User: A proline in a loop of my target, a DUF3888 domain-containing protein, is modelled with a nanobody's leucine, tyrosine and tryptophan gathered around it.

Target: MKHKFILYILCCLMLFTTTGFSHPSQIPNQEYLHERALIGTLSPSIYNAIAGYYGSTKLFDSEKMISVEQSPAGSNIYIVKVQVTTFEGPQNPPYGIETVTLRVGFQGITVINFQHRDKA

Starting nanobody: QLQLVESGGGLVQPGGSLRLSCEASGFIFIASNFGWYRQAPGKQRELVAYIPSYGQTWYADSVKGRFTISRDNAKNTVYLQMNSLRPEDTAIYYCAKVPPVDSDDKRIYWGKGTPVTVSS

A model of the two together, with the target as the first chain:
Amino acid sequence: MKHKFILYILCCLMLFTTTGFSHPSQIPNQEYLHERALIGTLSPSIYNAIAGYYGSTKLFDSEKMISVEQSPAGSNIYIVKVQVTTFEGPQNPPYGIETVTLRVGFQGITVINFQHRDKA
Amino acid sequence: QLQLVESGGGLVQPGGSLRLSCEASGFIFIASNFGWYRQAPGKQRELVAYIPSYGQTWYADSVKGRFTISRDNAKNTVYLQMNSLRPEDTAIYYCAKVPPVDSDDKRIYWGKGTPVTVSS
């Protein structure tokens, strides 16, 4: 208890004394880390869905979590939608916008929909 | 401030090996994509290896099977293992932070470069 209270006081003193000492935080917040961890867990399924669509390996980045919803409501089954941008060789056109819909639950991760559009 | 610091370059005989390192700071490393580029005298700078935050690495055909890009997220470091080096691999090698295709900031951020000479 006292050690945690002392650490809190030292943290406040550091803030008070480190106005020119503190650099912009490089530690991402927990919400960001949770989202990145989820995307990372889904990445093999996303990779395989994209490879299945194109018939071969395809590079991608720009991962964006579109939605996470329960289905049915109140269940531990989640419908997750992730969008990525595909490209030829790193950063090279043509670009594709790939939206992957995944079901996440106790039985694992299953891709249940895949939508492609060309990026203008 | 964003920094990329390469090391590990030098003089090596044909058939030899070098391991380049790129220590990164000033940005969120785990969310970033990286490349190793090289520039030989009188030539344009070319991408030889690419590693995204998620997904598959990529290699130029000229180095495929001989070079391996990797990252250590705990050390904020990107590596290039170069094996079976040839005289045509002689160049200045640059570590680069490559923005996602859909990023608002489209700049590639370059390290200072580390020279590699492959010669008898």

How do they meet?

Model: Every structure and binding effect here is computed, and none is measured. Numbering runs sequentially along each chain, not by an antibody scheme. That proline is target P90, met by the binder's framework L47 and by Y50 and W58 of CDR2, its second binding loop. Binder Y54 lies against helical target residues R36, I39 and G40. In CDR3, V101 and D102 form backbone hydrogen bonds with target S62, and D102 forms a salt bridge with target K119.

User: What comes of N to I at position 33, Y to F at position 54 and P to S at position 100 in the binder?

Model: This design is expected to be a stronger binder and becomes the parent sequence, the basis for further replacements. In CDR1, I33 rests against target D61, which asparagine only grazes, and S100 settles against target S62. F54 gives up tyrosine's hydrogen bonds to target R36 but keeps the ring's packing, suggesting that the hydroxyl is dispensable. No single replacement can take the credit.

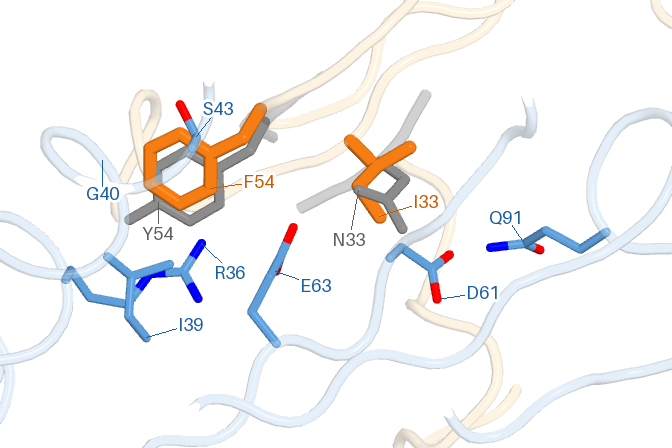
Y to F at position 54 and N to I at position 33, with old side chains gray, new ones orange and target residues, including R36 and D61, blue. The close-ups each come from a single predicted structure, whose polar contacts are dashed; the description keeps to bonds found in a majority of the models.

User: And Y to D at position 50 with T to Q at position 57?

Model: A much weaker binder is expected, so the parent sequence stays. No reliable arrangement of the complex emerges. Binder T57 has little contact to lose, whereas Y50 covers target P90 and Q91, so a short, charged aspartate may suit that surface poorly.

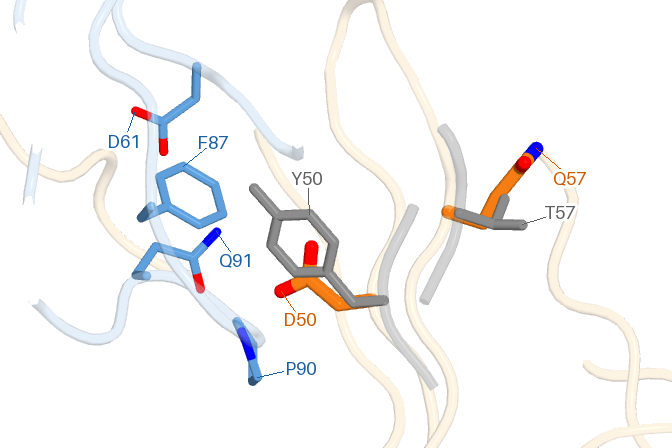
Y to D at position 50 and T to Q at position 57, with target F87, P90 and Q91.

User: What about S to Y at position 100 and V to Y at position 101?

Model: This design is expected to bind more weakly. Y100 hydrogen-bonds to target R36, but Y101 loses valine's packing against target D61, F87 and Q91. The binder shifts, and its D102 lets go of target T85 and K119. Two added rings may crowd CDR3.

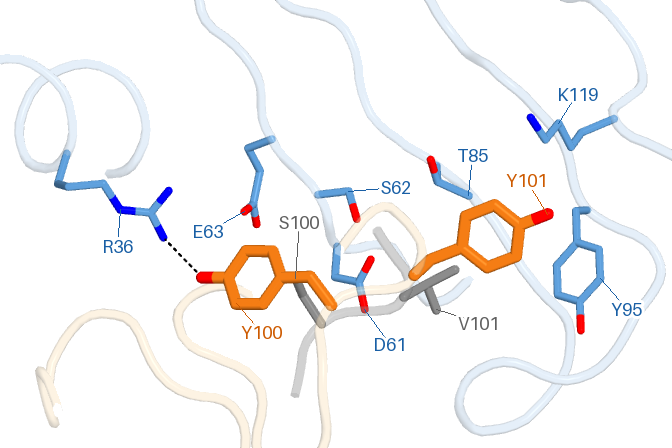
S to Y at position 100 and V to Y at position 101, with target R36, T85 and Y95.

User: S to L at position 100, alone?

Model: Predicted binding is about the same, and serine stays. Leucine leans on target D61 instead of S62, while binder Y50 loses its contact with target Q91. The position appears to tolerate a larger, nonpolar side chain.

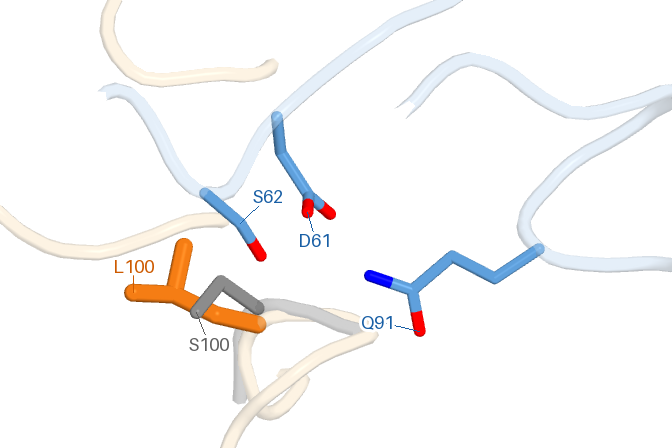
S to L at position 100, with target D61, S62 and Q91.

User: How do Y to R at position 50 and D to Y at position 102 fare?

Model: They are expected to make a far weaker binder. R50 keeps its contacts with target P90 and Q91 and gains a salt bridge to D61. Y102, however, loses aspartate's bonds to target T85 and K119. Those losses, or the cost of partly burying arginine, may outweigh the gain.

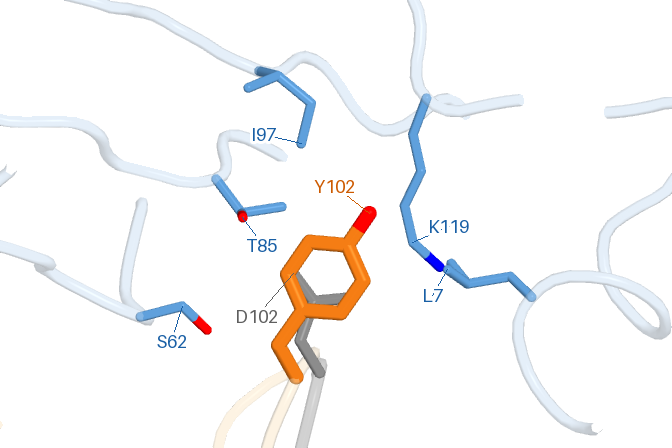
D to Y at position 102, with target S62, I97 and K119 and the old binder laid onto the new pose.

User: Consider I to F at position 28, Y to M at position 50 and D to W at position 102.

Model: Expected binding is much weaker. In CDR1, F28 reaches target P28 and Y32, where isoleucine makes little contact, and M50 preserves tyrosine's packing. W102 still hydrogen-bonds to target T85 but cannot form the salt bridge, and binder S100 leaves target S62. Tryptophan's bulk is a possible cause, though it is not isolated.

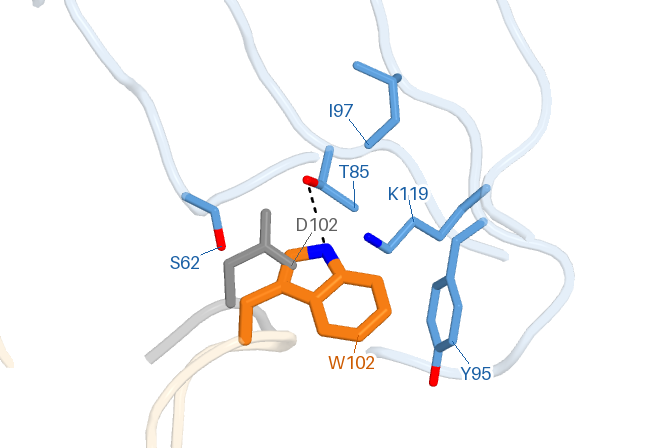
D to W at position 102, with target T85, Y95 and K119.

User: And I to L at position 28, G to A at position 55 and S to R at position 100?

Model: The prediction is a weaker binder. L28 gains packing against target P28 and Y32, while A55, like glycine, only brushes target F60. R100 loses serine's close fit with target S62, and binder D102 loses its bonds to target T85 and K119, which suggests a disturbed CDR3.

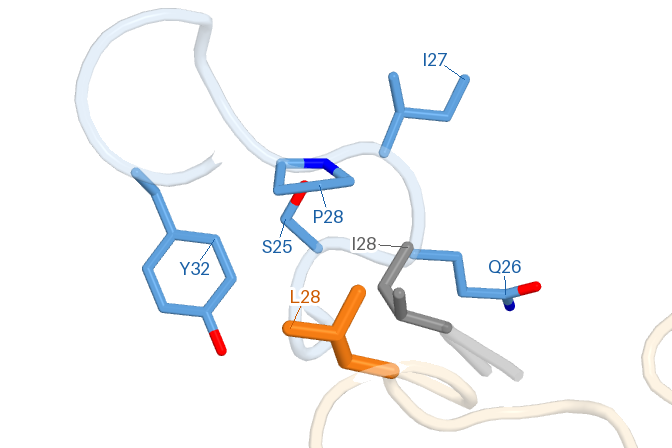
I to L at position 28, with target P28 and Y32.

User: What follows from W to Y at position 58 and V to K at position 101?

Model: This design is expected to be a weaker binder. Y58 meets target L59 and P90 as tryptophan does. K101 retains the backbone hydrogen bonds but loses packing against target D61 and Q91. A long, charged side chain may fit this partly aromatic patch less well than valine.

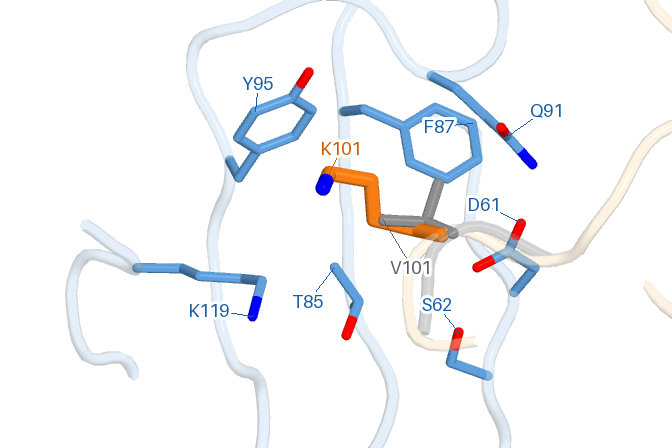
V to K at position 101, with target T85, F87 and Y95.

User: What about I to N at position 33 with S to R at position 100?

Model: Binding is predicted to be far weaker. Restoring asparagine loosens that position's contact with target D61. R100 forms a salt bridge to target E63 but sits near the target's positive R36, and binder P99 and V101 both lose their hold on target Q91. Repulsion and lost packing may both contribute.

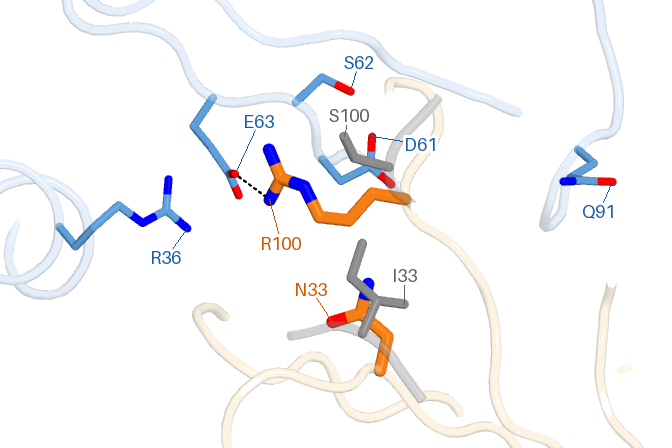
S to R at position 100 and I to N at position 33, with target R36, D61 and E63.

User: G to Y at position 26?

Model: No real change in binding is expected, and glycine stays. Glycine skims target Q26 and tyrosine skims target S25, so the ring adds no firm contact.

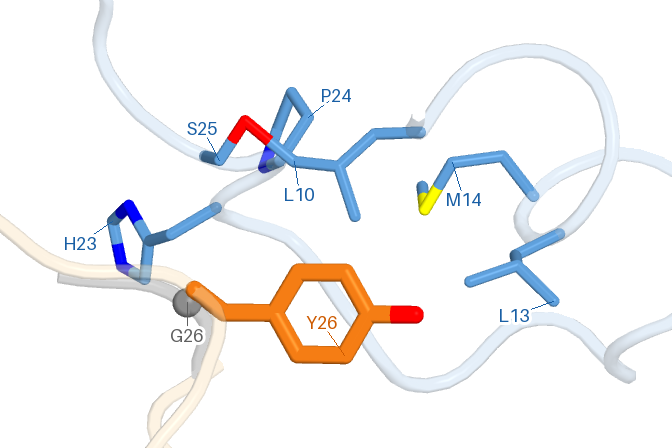
G to Y at position 26, with target H23, P24 and S25 and the old binder laid onto the new pose.

User: Then G to H at position 26, G to M at position 55 and D to H at position 102?

Model: Together they give a weaker predicted binder. Neither H26 nor M55 finds a firm contact. H102 keeps the hydrogen bonds to target S62 and T85 but loses the salt bridge, and binder S100 slips off target S62. New hydrogen bonds from binder Y50 and Q56 apparently do not compensate.

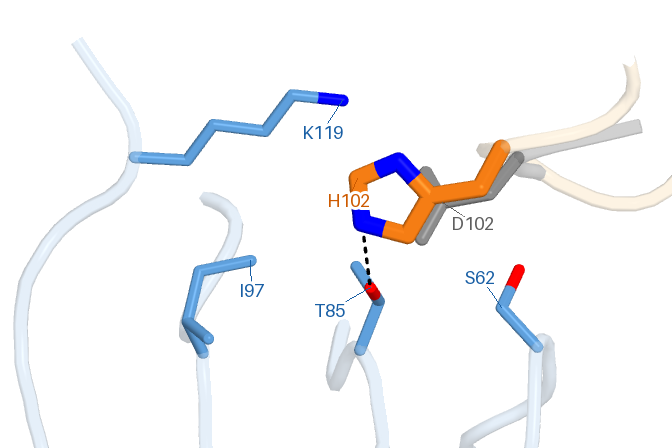
D to H at position 102, with target S62, T85 and K119.

User: How about Y to D at position 50, G to A at position 55 and V to A at position 101?

Model: This design is expected to be a much weaker binder. Its placement is too uncertain to read contacts from. Shrinking Y50 and V101 plausibly removes packing around target F87, P90 and Q91.

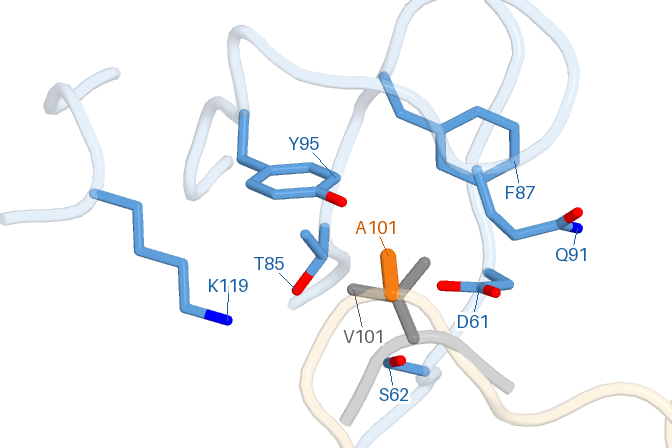
V to A at position 101, with target F87, Q91 and Y95.

User: And S to D at position 53 with Q to M at position 56?

Model: Weaker binding is expected, leaving the parent sequence unchanged. D53 forms a salt bridge with target R36, which serine hardly reaches, but also approaches the target's negative E63. M56 trades glutamine's hydrogen bonds to target Y47 and T57 for packing. Either replacement could be responsible.

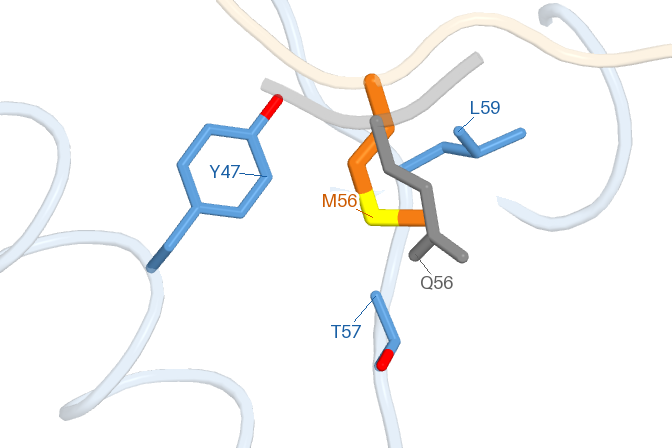
Q to M at position 56, with target Y47, T57 and L59.

User: What do A to G at position 31 and Y to M at position 50 do?

Model: They are expected to yield a stronger binder, which becomes the parent sequence. G31, like alanine, only grazes target Y32 and R36. Flexible, nonpolar M50 covers target P90 and Q91 as tyrosine does. Binder S53 gains a hydrogen bond to target R36, which may help, but the contacts do not reveal which replacement matters.

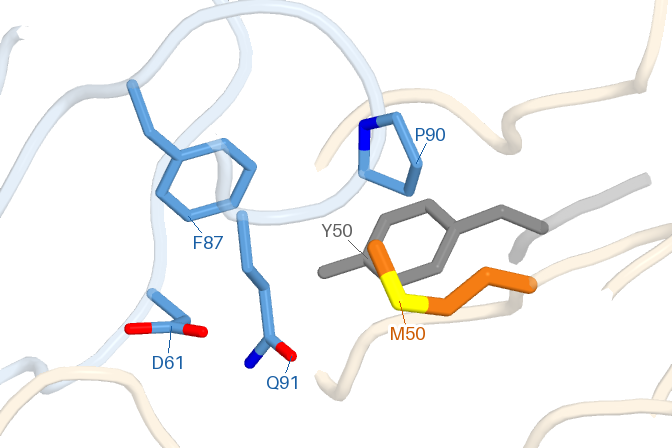
Y to M at position 50, with target P90 and Q91.

User: Consider F to H at position 27, P to Q at position 99 and D to K at position 102.

Model: A far weaker binder is predicted, with no dependable model of the complex. In the parent sequence, F27 makes little contact, P99's backbone bonds to target Q91, and D102 pairs with target K119. The new lysine could repel that partner, and losing proline could loosen CDR3.

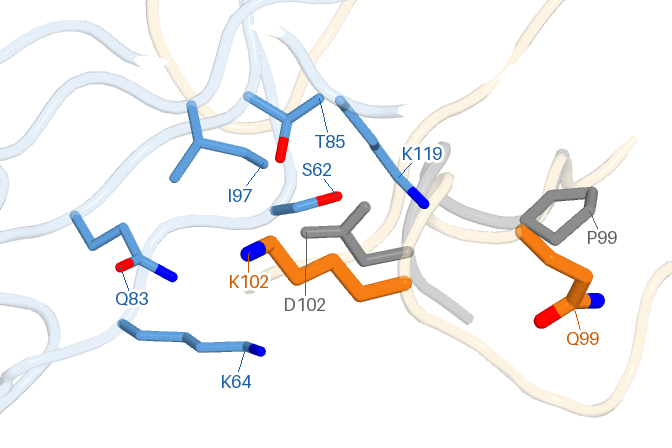
D to K at position 102 and P to Q at position 99, laid onto the earlier design's pose, with target S62, T85 and K119.

User: D to T at position 102, alone?

Model: This design is expected to bind about equally well, and aspartate stays. Threonine keeps the backbone bond to target S62 and adds a side-chain bond there. The bonds to target T85 and K119 disappear, as does binder V101's bond to target S62. The salt bridge therefore seems dispensable when a small polar residue takes over.

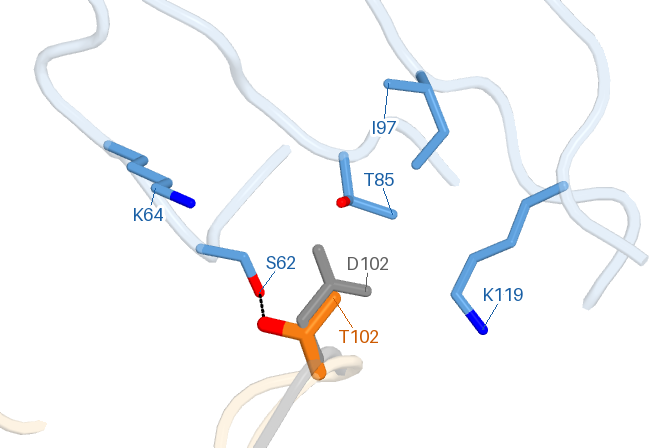
D to T at position 102, with target S62, T85 and K119.

User: P to L at position 52?

Model: This design is expected to be a much stronger binder and becomes the parent sequence. Proline merely brushes target F60, whereas leucine reaches target L59 and F87, although binder W58 gives up its contact with L59. The gain probably comes from covering these hydrophobic side chains, perhaps helped by a freer CDR2 backbone.

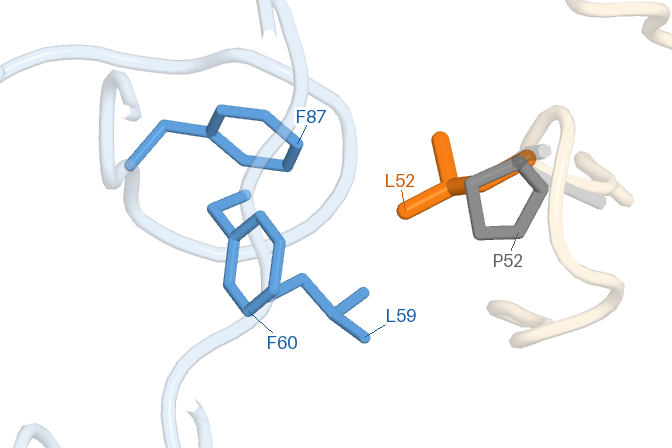
P to L at position 52, with target L59, F60 and F87.

User: V to I at position 98?

Model: Expected binding is essentially unchanged, so valine stays. Both side chains only skim target Q91, and the extra carbon finds no new partner.

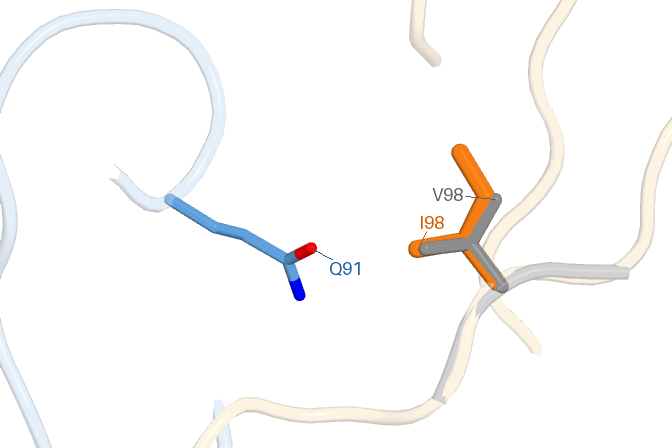
V to I at position 98, with target Q91.

User: Which design is best overall?

Model: The one carrying G31, I33, M50, L52, F54 and S100. It is expected to be a far stronger binder than the starting nanobody, and its interface is confidently predicted.

Final nanobody: QLQLVESGGGLVQPGGSLRLSCEASGFIFIGSIFGWYRQAPGKQRELVAMILSFGQTWYADSVKGRFTISRDNAKNTVYLQMNSLRPEDTAIYYCAKVPSVDSDDKRIYWGKGTPVTVSS

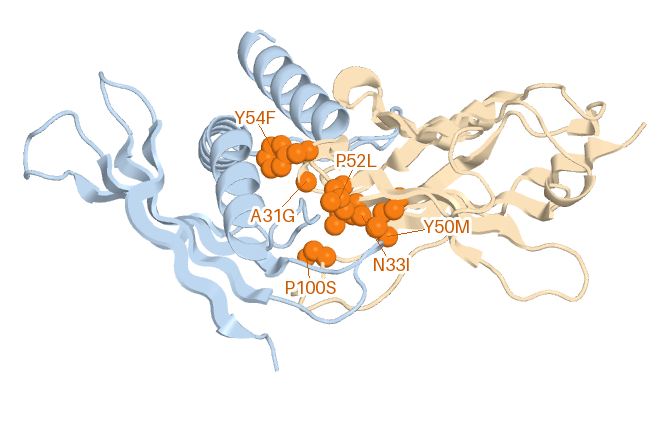
The whole final complex, with the target pale blue, the binder pale orange and side chains that differ from the start as orange spheres.

User: What does this target want from a binder?

Model: The predictions favor hydrophobic packing from CDR2. The clearest case is leucine at position 52, against target L59 and F87. Binder M50 and W58 cover target P90, and F54 lies along target R36, I39 and G40. Around them, polar S53 and Q56 hydrogen-bond to target R36 and Y47 respectively, while CDR1's I33 rests on target D61.

In CDR3, they favor backbone hydrogen bonds from positions 99, 101 and 102 to the target loops bearing D61, S62 and Q91. Compact valine suits position 101, serine or leucine suits 100, and a small polar residue, aspartate or threonine, suits 102.

They disfavor designs with a charge at position 50, arginine at 100, alanine, lysine or tyrosine at 101, or a large side chain at 102, although each of these appears only alongside other replacements. Charges near target R36 and E63 also call for care, since a side chain attracted to one can be repelled by the other.